The target is the bacterial small ribosomal subunit protein uS5: MRRMIRKNTRIKDEFDSKLLDLARVSHTRAGGKKIRFRAVMVIGNKKGKVGVASASGLDVAAAIGKATRLAKKKAIEVPTINETIPHEVFAKFSSAKVLLKPQKKGRGLVAGGTVRVICSLAGIKNISSKVLGTTRNKLNNAMAVIKALKQLKTRN

The starting binder is an antibody Fv, with a heavy and a light variable domain: VH: DVQLVESGGGLVQPGGSRKLSCSASGFYIIIRRMHWVRQAPEKGLEWVAYIKQIDNEQYYADTVKGRFTISRDDPKNTLFLQMTSLRSEDTAMYYCVREYDELLDEDGNFWGQGTTLTVSS VL: DIVMTQATSSVPVTPGESVSISCRSSKSVLNSSGENKLYWFLQRPGQSPQLLIYRASNRASGVPDRFSGSGSGTAFTLTISRLEAEDVGVYYCMQNLYASLTFGAGTKLELK

This is the structural model for those sequences.
């Protein structure tokens, strides 16, 4: 006998999206003032895939939708071992600087703000970080984290 | 401040239709998992439907599948439940619920006050 | 579909005692990442439900430490130590692993 009921018994996809930053941007041109929104999105599957992107749109939903699609296109695969990253990494993006360090099981995400969101969506359960730059630009801090995660290698 | 305000309930005859609304403020519903949960008089909680953030994927309880449609208007920040072919067992308080997100250090799921639907001849 | 069972429908209680409430699921609610997608809610009379415990054992913000959750897979327990009069109401477990969110039937705590 075939069962045709599938959706309610399927495990939810753990793919998730987070709005990291939202800004209202006005631009004055011929014909008046133009209002746009800029969104910074993080996406991840909690199983090593994570992406970050920024986009603009005429309303908040359009900006979020565009940024999400772009973040999926730019997503990276992050190697993990024992629920943490394989080794320490440092990266700079513009004036943003971040240091990521592996941590033992049970230590959790010893990270704040942008680093915490990205690592969580990547499925990294144990990590520590130091944000070494002075910028509060959330996109630049996010890009520094992505750049650091791209440097991770599994050595054989 | 976060608020969820349900509306659109009331008295409806069996076989009828009704659209419930949930107006959200203090956050953007497009980035949140949003639910309808109902509670019949003197009964327990029953999940009805949920809409996934961003991707618009929709999920329904078997008891309402094919009769109810969850949707949202993202510019208006409003969640809807379109109900058709209503039955007496659909009589309940209907709650709009924003799912808890531990990444945002939230104080738990956020529930509206509910709107009452009565299906009676 | 997954079934959430709370075997006890009502428990008469006295302030100061410790009380445990059970919840069983017909399928495991443990995800591939080792998280139990099991949640406890309290509904006080005339109020909307309030989240107490998320992912089986974590207290939601603002929830007193007399509430604790335990268990894994298919069997879970909410324990209230040194119960207070304000703790009366109906306690629901819920799973959030499968597409459907499924609530138990509830366990009512009532003052004697």
């Amino acid at each position: 006998m075939r069962r045709m009921i599938r959706k309610n018994t399927r495990i939810k996809d753990e793919f998730d999206s987070k709005l990291l930053d939202l800004a209202r941007v006005s631009h004055t041109r011929a014909g008046g003032k133009k209002i746009r929104f800029r969104a910074v999105m993080v996406i991840g599957n909690k199983k090593g895939k994570v992406g970050v992107a920024s986009a603009s749109g005429l309303d908040v939903a359009a900006a979020i939708g565009k940024a999400t699609r772009l973040a999926k296109k730019k997503a990276i695969e992050v190697p993990t071992i024992n629920e943490t990253i394989p080794h320490e990494v440092f990266a700079k993006f513009s004036s943003a600087k971040v240091l990521l360090k592996p941590q033992k099981k049970g230590r959790g995400l010893v990270a704040g703000g942008t680093v915490r969101v990205i690592c969580s969506l990547a499925g990294i359960k144990n990590i520590s970080s130091k944000v070494l730059g002075t910028t509060r630009n959330k996109l630049n801090n996010a890009m520094a984290v992505i750049k650091a995660l791209k440097q991770l290698k599994t050595r054989n | 401040d976060v608020q969820l305000v349900e509306s659109g309930g009331g008295l409806v005859q069996p076989g009828g239709s009704r659209k419930l609304s949930c107006s959200a403020s203090g956050f953007y519903i497009i980035i949140r998992r949003m639910h309808w949960v109902r509670q019949a008089p003197e009964k327990g909680l029953e999940w009805v439907a949920y809409i996934k953030q961003i991707d618009n994927e929709q999920y329904y309880a078997d008891t309402v599948k094919g009769r109810f449609t969850i949707s949202r208007d993202d510019p208006k920040n409003t969640l809807f439940l379109q109900m058709t072919s209503l039955r007496s067992e659909d009589t309940a308080m209907y709650y709009c619920v924003r799912e808890y997100d531990e990444l945002l250090d939230e104080d738990g799921n956020f529930w509206g006050q509910g709107t009452t639907l009565t299906v009676s001849s | 579909d997954i079934v959430m069972t709370q075997a006890t429908s009502s428990v008469p209680v006295t302030p100061g005692e410790s009380v445990s409430i059970s919840c069983r699921s017909s399928k495991s609610v443990l995800n591939s990442s080792g998280e139990n997608k099991l949640y406890w809610f309290l509904q006080r009379p005339g109020q909307s439900p309030q989240l107490l415990i998320y992912r089986a054992s974590n207290r939601a913000s603002g929830v007193p430490d007399r509430f604790s959750g335990s268990g894994s897979g298919t069997a879970f327990t909410l324990t209230i130590s040194r119960l207070e009069a304000e703790d009366v109401g109906v306690y629901y477990c819920m799973q959030n692993l499968y597409a459907s969110l499924t609530f138990g039937a509830g366990t009512k705590l009532e003052l004697k």

The site on the target combines a charged stretch from R6 to K18, a loop carrying K46 and K47, and a largely hydrophobic patch around L19, L22, V60 and I64. At the start, the light chain's CDR-L3 runs along target N8 to K12, while the heavy chain's CDR-H1 covers the patch. Residues are numbered sequentially along each chain, not by an antibody scheme. Every structure and outcome here is a computer prediction, with no lab measurement behind it.

## Light A99V

The first mutant changes A to V at light position 99, in CDR-L3. The alanine packs against target N8 and makes a backbone hydrogen bond with R10.

Taken alone, this mutant is predicted to bind more tightly than the starting design, and it becomes the current lead. Valine keeps both interactions and also packs against target R10 and K12. The slightly larger side chain probably fills spare room without disturbing the backbone pairing.

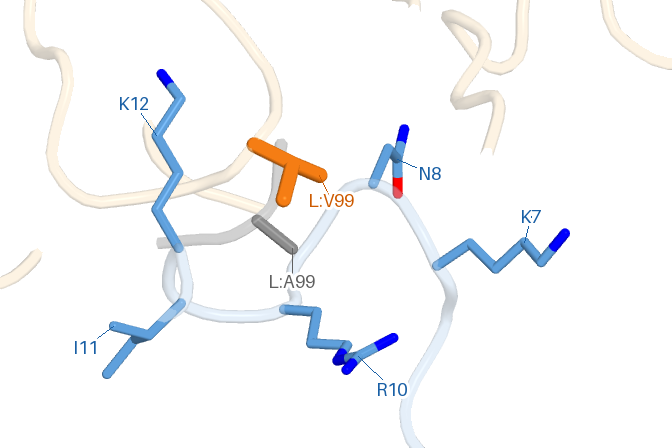
Light A99V near target N8, R10 and K12, with the old side chain gray, the new one orange and target residues blue. In every panel, a dashed line is a polar contact in that particular model; the text counts only contacts that most of the models share.

## Light S33R

Next comes S to R at light position 33, in CDR-L1, where the serine has a backbone hydrogen bond with target K125.

The predicted effect is negligible, so the lead stays. Arginine hydrogen-bonds to the backbone of target E14 and packs against K47, but the K125 bond goes, as does light N31's bond to E14. The gains and losses appear to cancel.

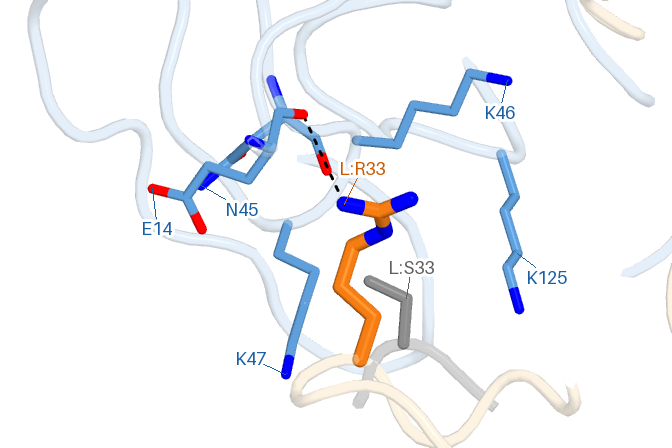
Light S33R with target E14, K47 and K125.

## Heavy Y50K

This mutant swaps Y for K at heavy position 50, in CDR-H2. The tyrosine rests against target K12.

With lysine here, the binder is predicted to bind less strongly than the current lead. The mutant cannot be placed reliably on the target, so its contacts are unknown. Trading an aromatic ring for a positive charge beside K12 is a plausible cause.

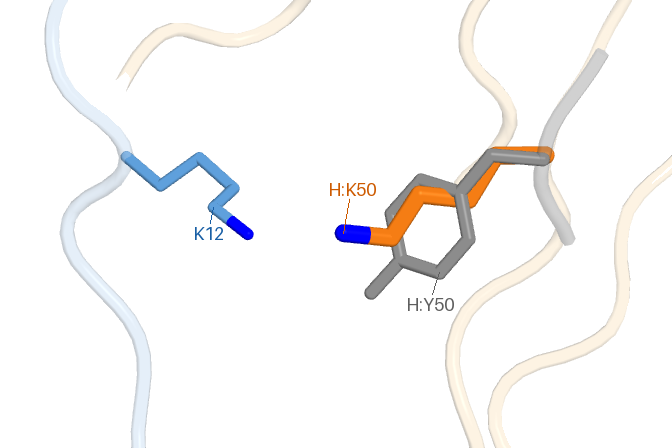
Heavy Y50K and target K12.

## Heavy I54Y

Also in CDR-H2, we have I to Y at heavy position 54. The isoleucine only grazes target S17, M41, I64 and T68.

The substitution yields a binder expected to grip less firmly than the current lead. Tyrosine packs against target T68 and CDR-H1 gains contact with I64, but heavy I31 leaves target L19 and heavy Q53 loses its hydrogen bond to D16. The larger side chain may push the neighboring loops out of position.

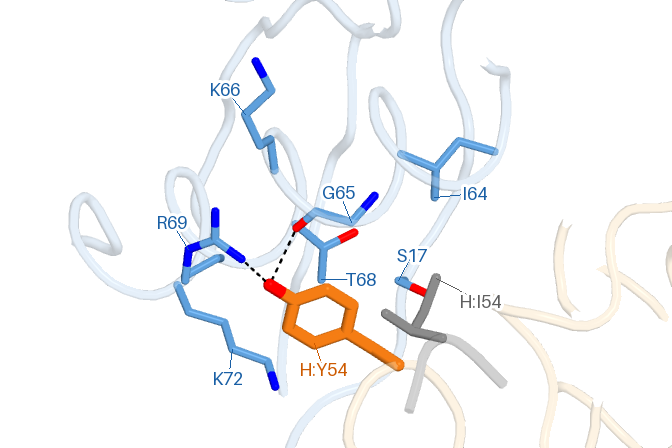
Heavy I54Y with target S17, I64 and T68.

## Light V99R

Here the substitution is V to R at light position 99. The valine packs against target N8, R10 and K12 and pairs with R10's backbone.

This mutant is predicted to bind less tightly than the current lead. Arginine forms a salt bridge with target E14 but gives up the packing and the backbone bond. The position seems to suit a compact side chain better than a long, charged one.

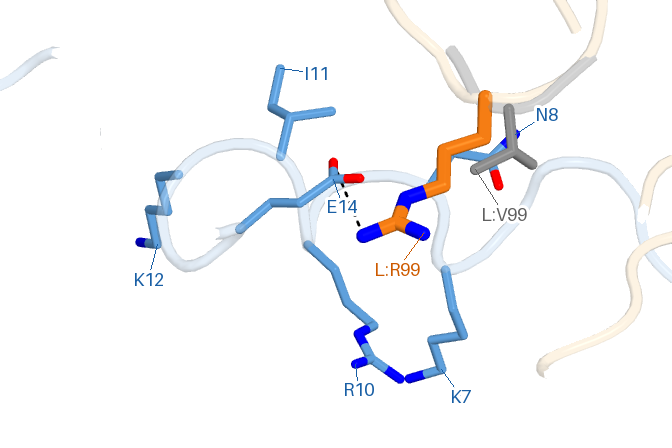
Light V99R with target N8, R10, K12 and E14.

## Heavy Y28S

In CDR-H1, this mutant changes Y to S at heavy position 28. The tyrosine lies against target L22 and V60.

The computed verdict is detrimental, and the lead is unchanged. Serine makes no lasting contact with the target, probably because it is too short to cover the hydrophobic surface beneath the ring.

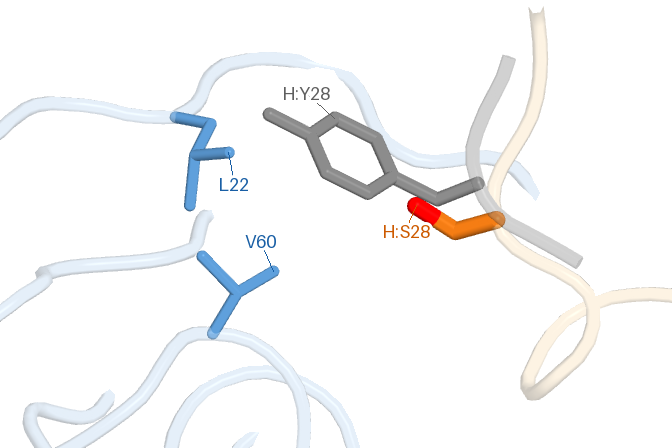
Heavy Y28S with target L22 and V60.

## Heavy D101Y

Now take D to Y at heavy position 101, in CDR-H3. The aspartate forms a salt bridge with target K18 and also sits near the like-charged D16.

Bearing this substitution, the binder is predicted to bind more strongly, and it takes over as the current lead. Tyrosine packs against target D16, while heavy R33 gains a hydrogen bond to the backbone of target D13. Relieving the repulsion between the aspartates likely outweighs losing the salt bridge.

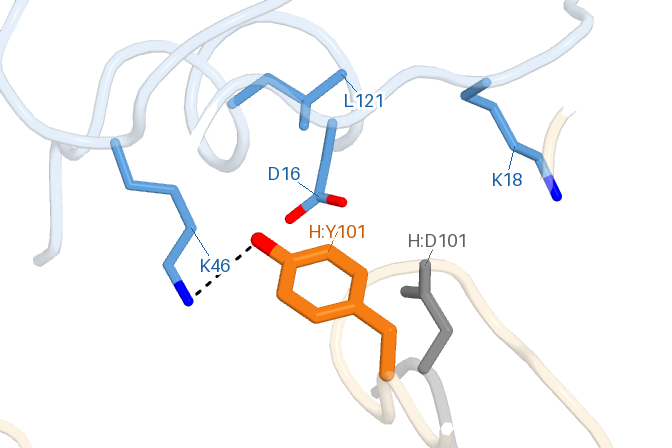
Heavy D101Y with target D16 and K18.

## Heavy I54R

The next substitution is I to R at heavy position 54. In the current lead, this isoleucine packs against target T68.

The resulting binder is expected to grip far less firmly and is set aside. No reliable bound arrangement emerges, so contacts cannot explain the drop. Both tyrosine and arginine are larger than isoleucine, which suggests limited room, and arginine also brings a positive charge near target K72.

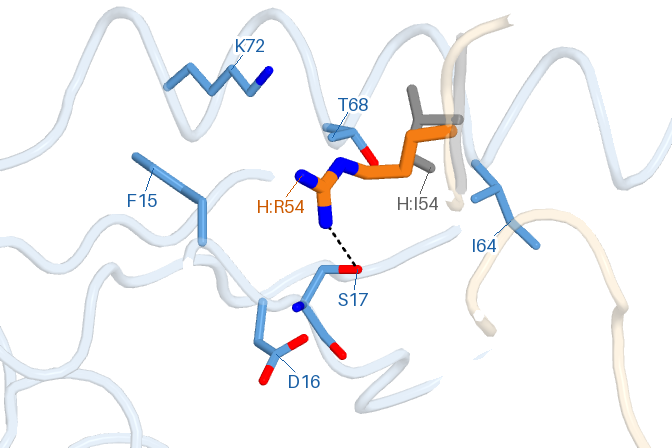
Heavy I54R with target I64, T68 and K72.

## Heavy Y28V

This mutant changes Y to V at heavy position 28, where the ring now spans target L19, L22, V60 and I64.

It is predicted to bind far less tightly than the current lead. Valine merely brushes target V60 and I64. Being hydrophobic is apparently not enough without the reach to cover the patch.

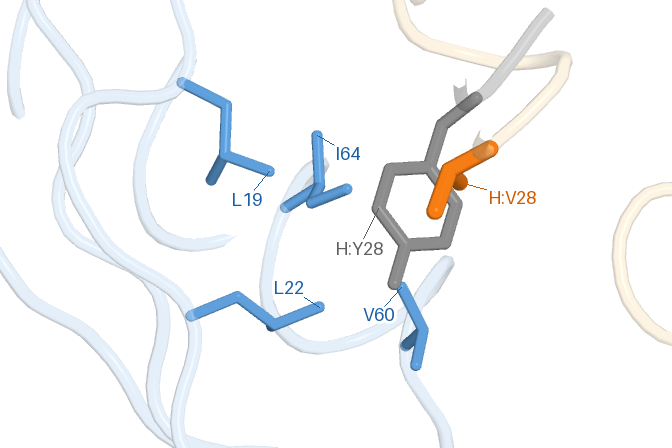
Heavy Y28V with target L19, L22, V60 and I64.

## Heavy R33Y

Further along CDR-H1 is R to Y at heavy position 33. The arginine packs against target K12, hydrogen-bonds to the backbone of D13 and forms a salt bridge with D16.

The substitution is predicted to be harmful, so the lead stands. Tyrosine only skims target K12, F15 and D16. A neutral ring probably cannot replace arginine's combination of positive charge and hydrogen-bond donors.

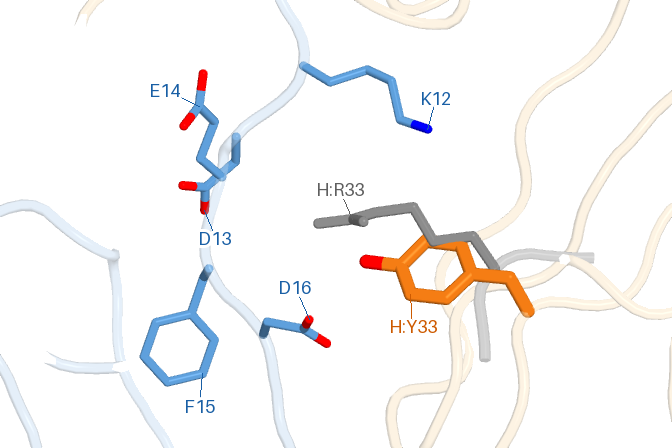
Heavy R33Y with target K12, D13, F15 and D16.

## Heavy Y50F

Changing Y to F at heavy position 50 removes a hydroxyl from a ring that, in the current lead, only lightly touches target K12.

Predicted binding strength is about the same, and the substitution is not kept. Phenylalanine has no persistent target contact. The hydroxyl looks dispensable, so lysine's earlier cost more likely came from adding charge or losing the ring.

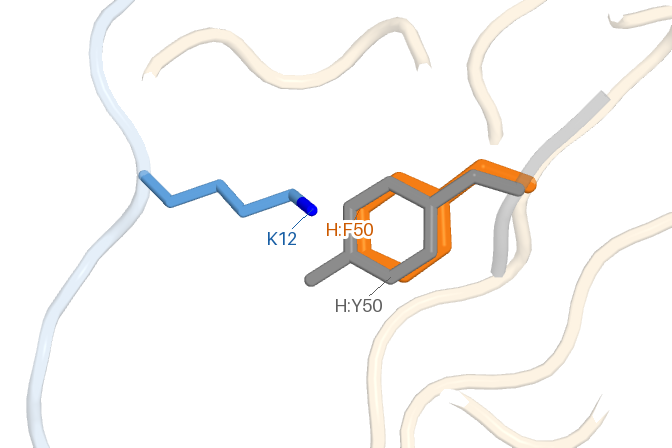
Heavy Y50F and target K12.

## Light N96Q

Back in CDR-L3, we have N to Q at light position 96. The asparagine hydrogen-bonds to target K12.

This yields a binder expected to grip about as firmly as the current lead, which stays in place. Glutamine still engages K12, now through a backbone hydrogen bond, so either amide seems acceptable.

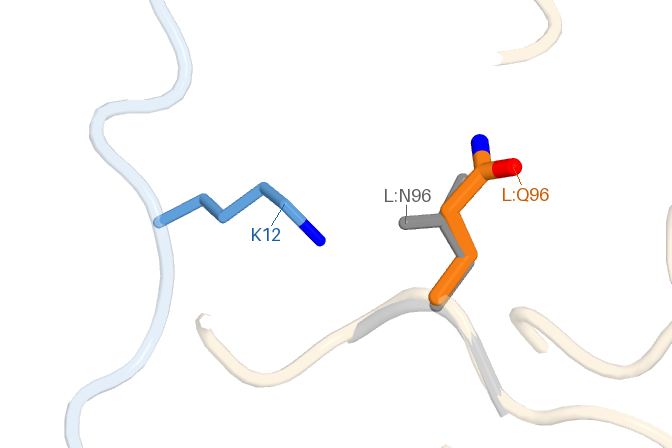
Light N96Q and target K12.

## Heavy Y28N

Here the substitution is Y to N at heavy position 28, replacing the ring that covers target L19, L22, V60 and I64.

This mutant is expected to bind far less tightly than the current lead. Asparagine packs only against target I64. Serine, valine and asparagine differ in polarity but are all smaller than tyrosine, which points to lost coverage as the shared problem.

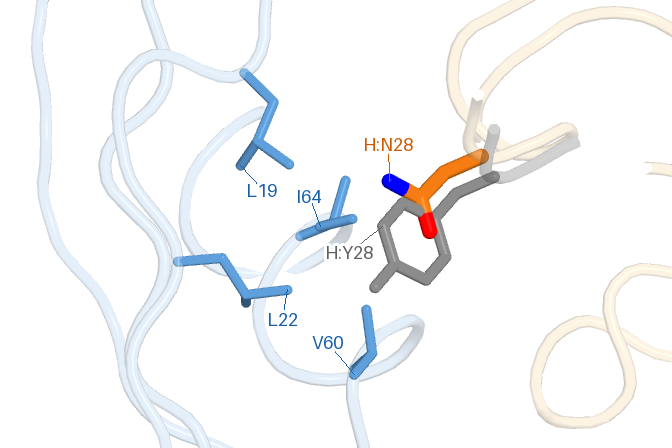
Heavy Y28N with target L19, L22, V60 and I64.

## Heavy Y101N

This mutant changes Y to N at heavy position 101, where the tyrosine packs against target D16.

The computed verdict is beneficial, making this the current lead. Asparagine hydrogen-bonds to D16. Both neutral residues avoid the original aspartate's repulsion, and the amide probably makes a better partner for the target's carboxylate than the ring does.

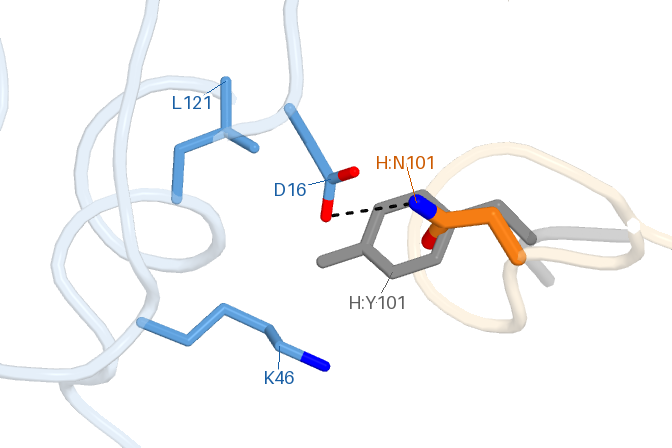
Heavy Y101N with target D16 and K46.

## Heavy D55E

In CDR-H2, we have D to E at heavy position 55. The aspartate has no stable target contact in the current lead.

With glutamate, the binder is predicted to bind with roughly unchanged strength, so the lead stays. The longer side chain forms a salt bridge with target K72. That pair may be too exposed to water to add much.

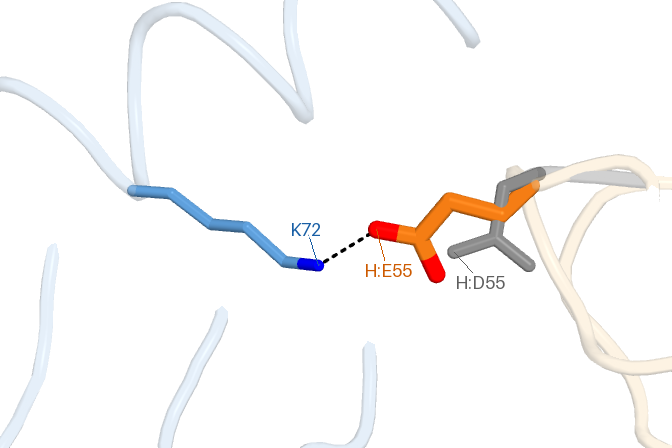
Heavy D55E and target K72.

## What the target wants

The best design overall carries A to V at light position 99 and D to N at heavy position 101. It is predicted to bind far better than the starting design, with a confidently modelled interface.

Its sequence is: VH: DVQLVESGGGLVQPGGSRKLSCSASGFYIIIRRMHWVRQAPEKGLEWVAYIKQIDNEQYYADTVKGRFTISRDDPKNTLFLQMTSLRSEDTAMYYCVREYNELLDEDGNFWGQGTTLTVSS VL: DIVMTQATSSVPVTPGESVSISCRSSKSVLNSSGENKLYWFLQRPGQSPQLLIYRASNRASGVPDRFSGSGSGTAFTLTISRLEAEDVGVYYCMQNLYVSLTFGAGTKLELK

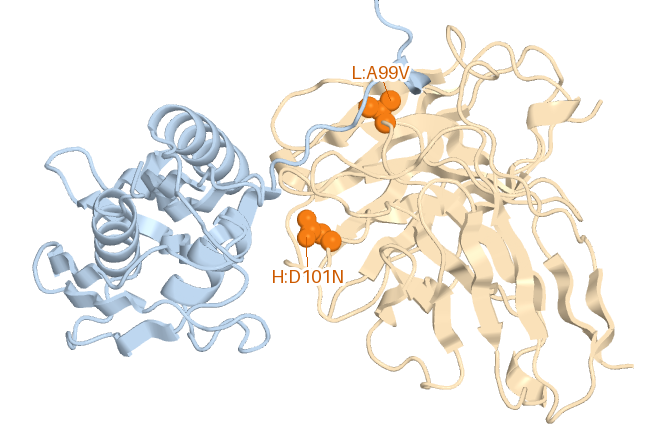
The final complex, with the target pale blue, the binder pale orange and the side chains that differ from the start as orange spheres.

The predictions favor a large aromatic side chain at heavy 28 over the target's hydrophobic patch, and a compact hydrophobic one at light 99 that preserves backbone pairing with target R10. Around target D16, they favor arginine at heavy 33 and a neutral hydrogen-bond donor at heavy 101. Isoleucine remains the preferred residue of those tried at heavy 54, against target T68, while either tyrosine or phenylalanine serves at heavy 50.

The same predictions argue against shrinking heavy 28, replacing the arginine at heavy 33, enlarging heavy 54, placing an acid at heavy 101, or putting positive charge at heavy 50 or light 99. A new salt bridge is not enough on its own: here, covering the patch, keeping the backbone pairing and avoiding like charges appear to matter more.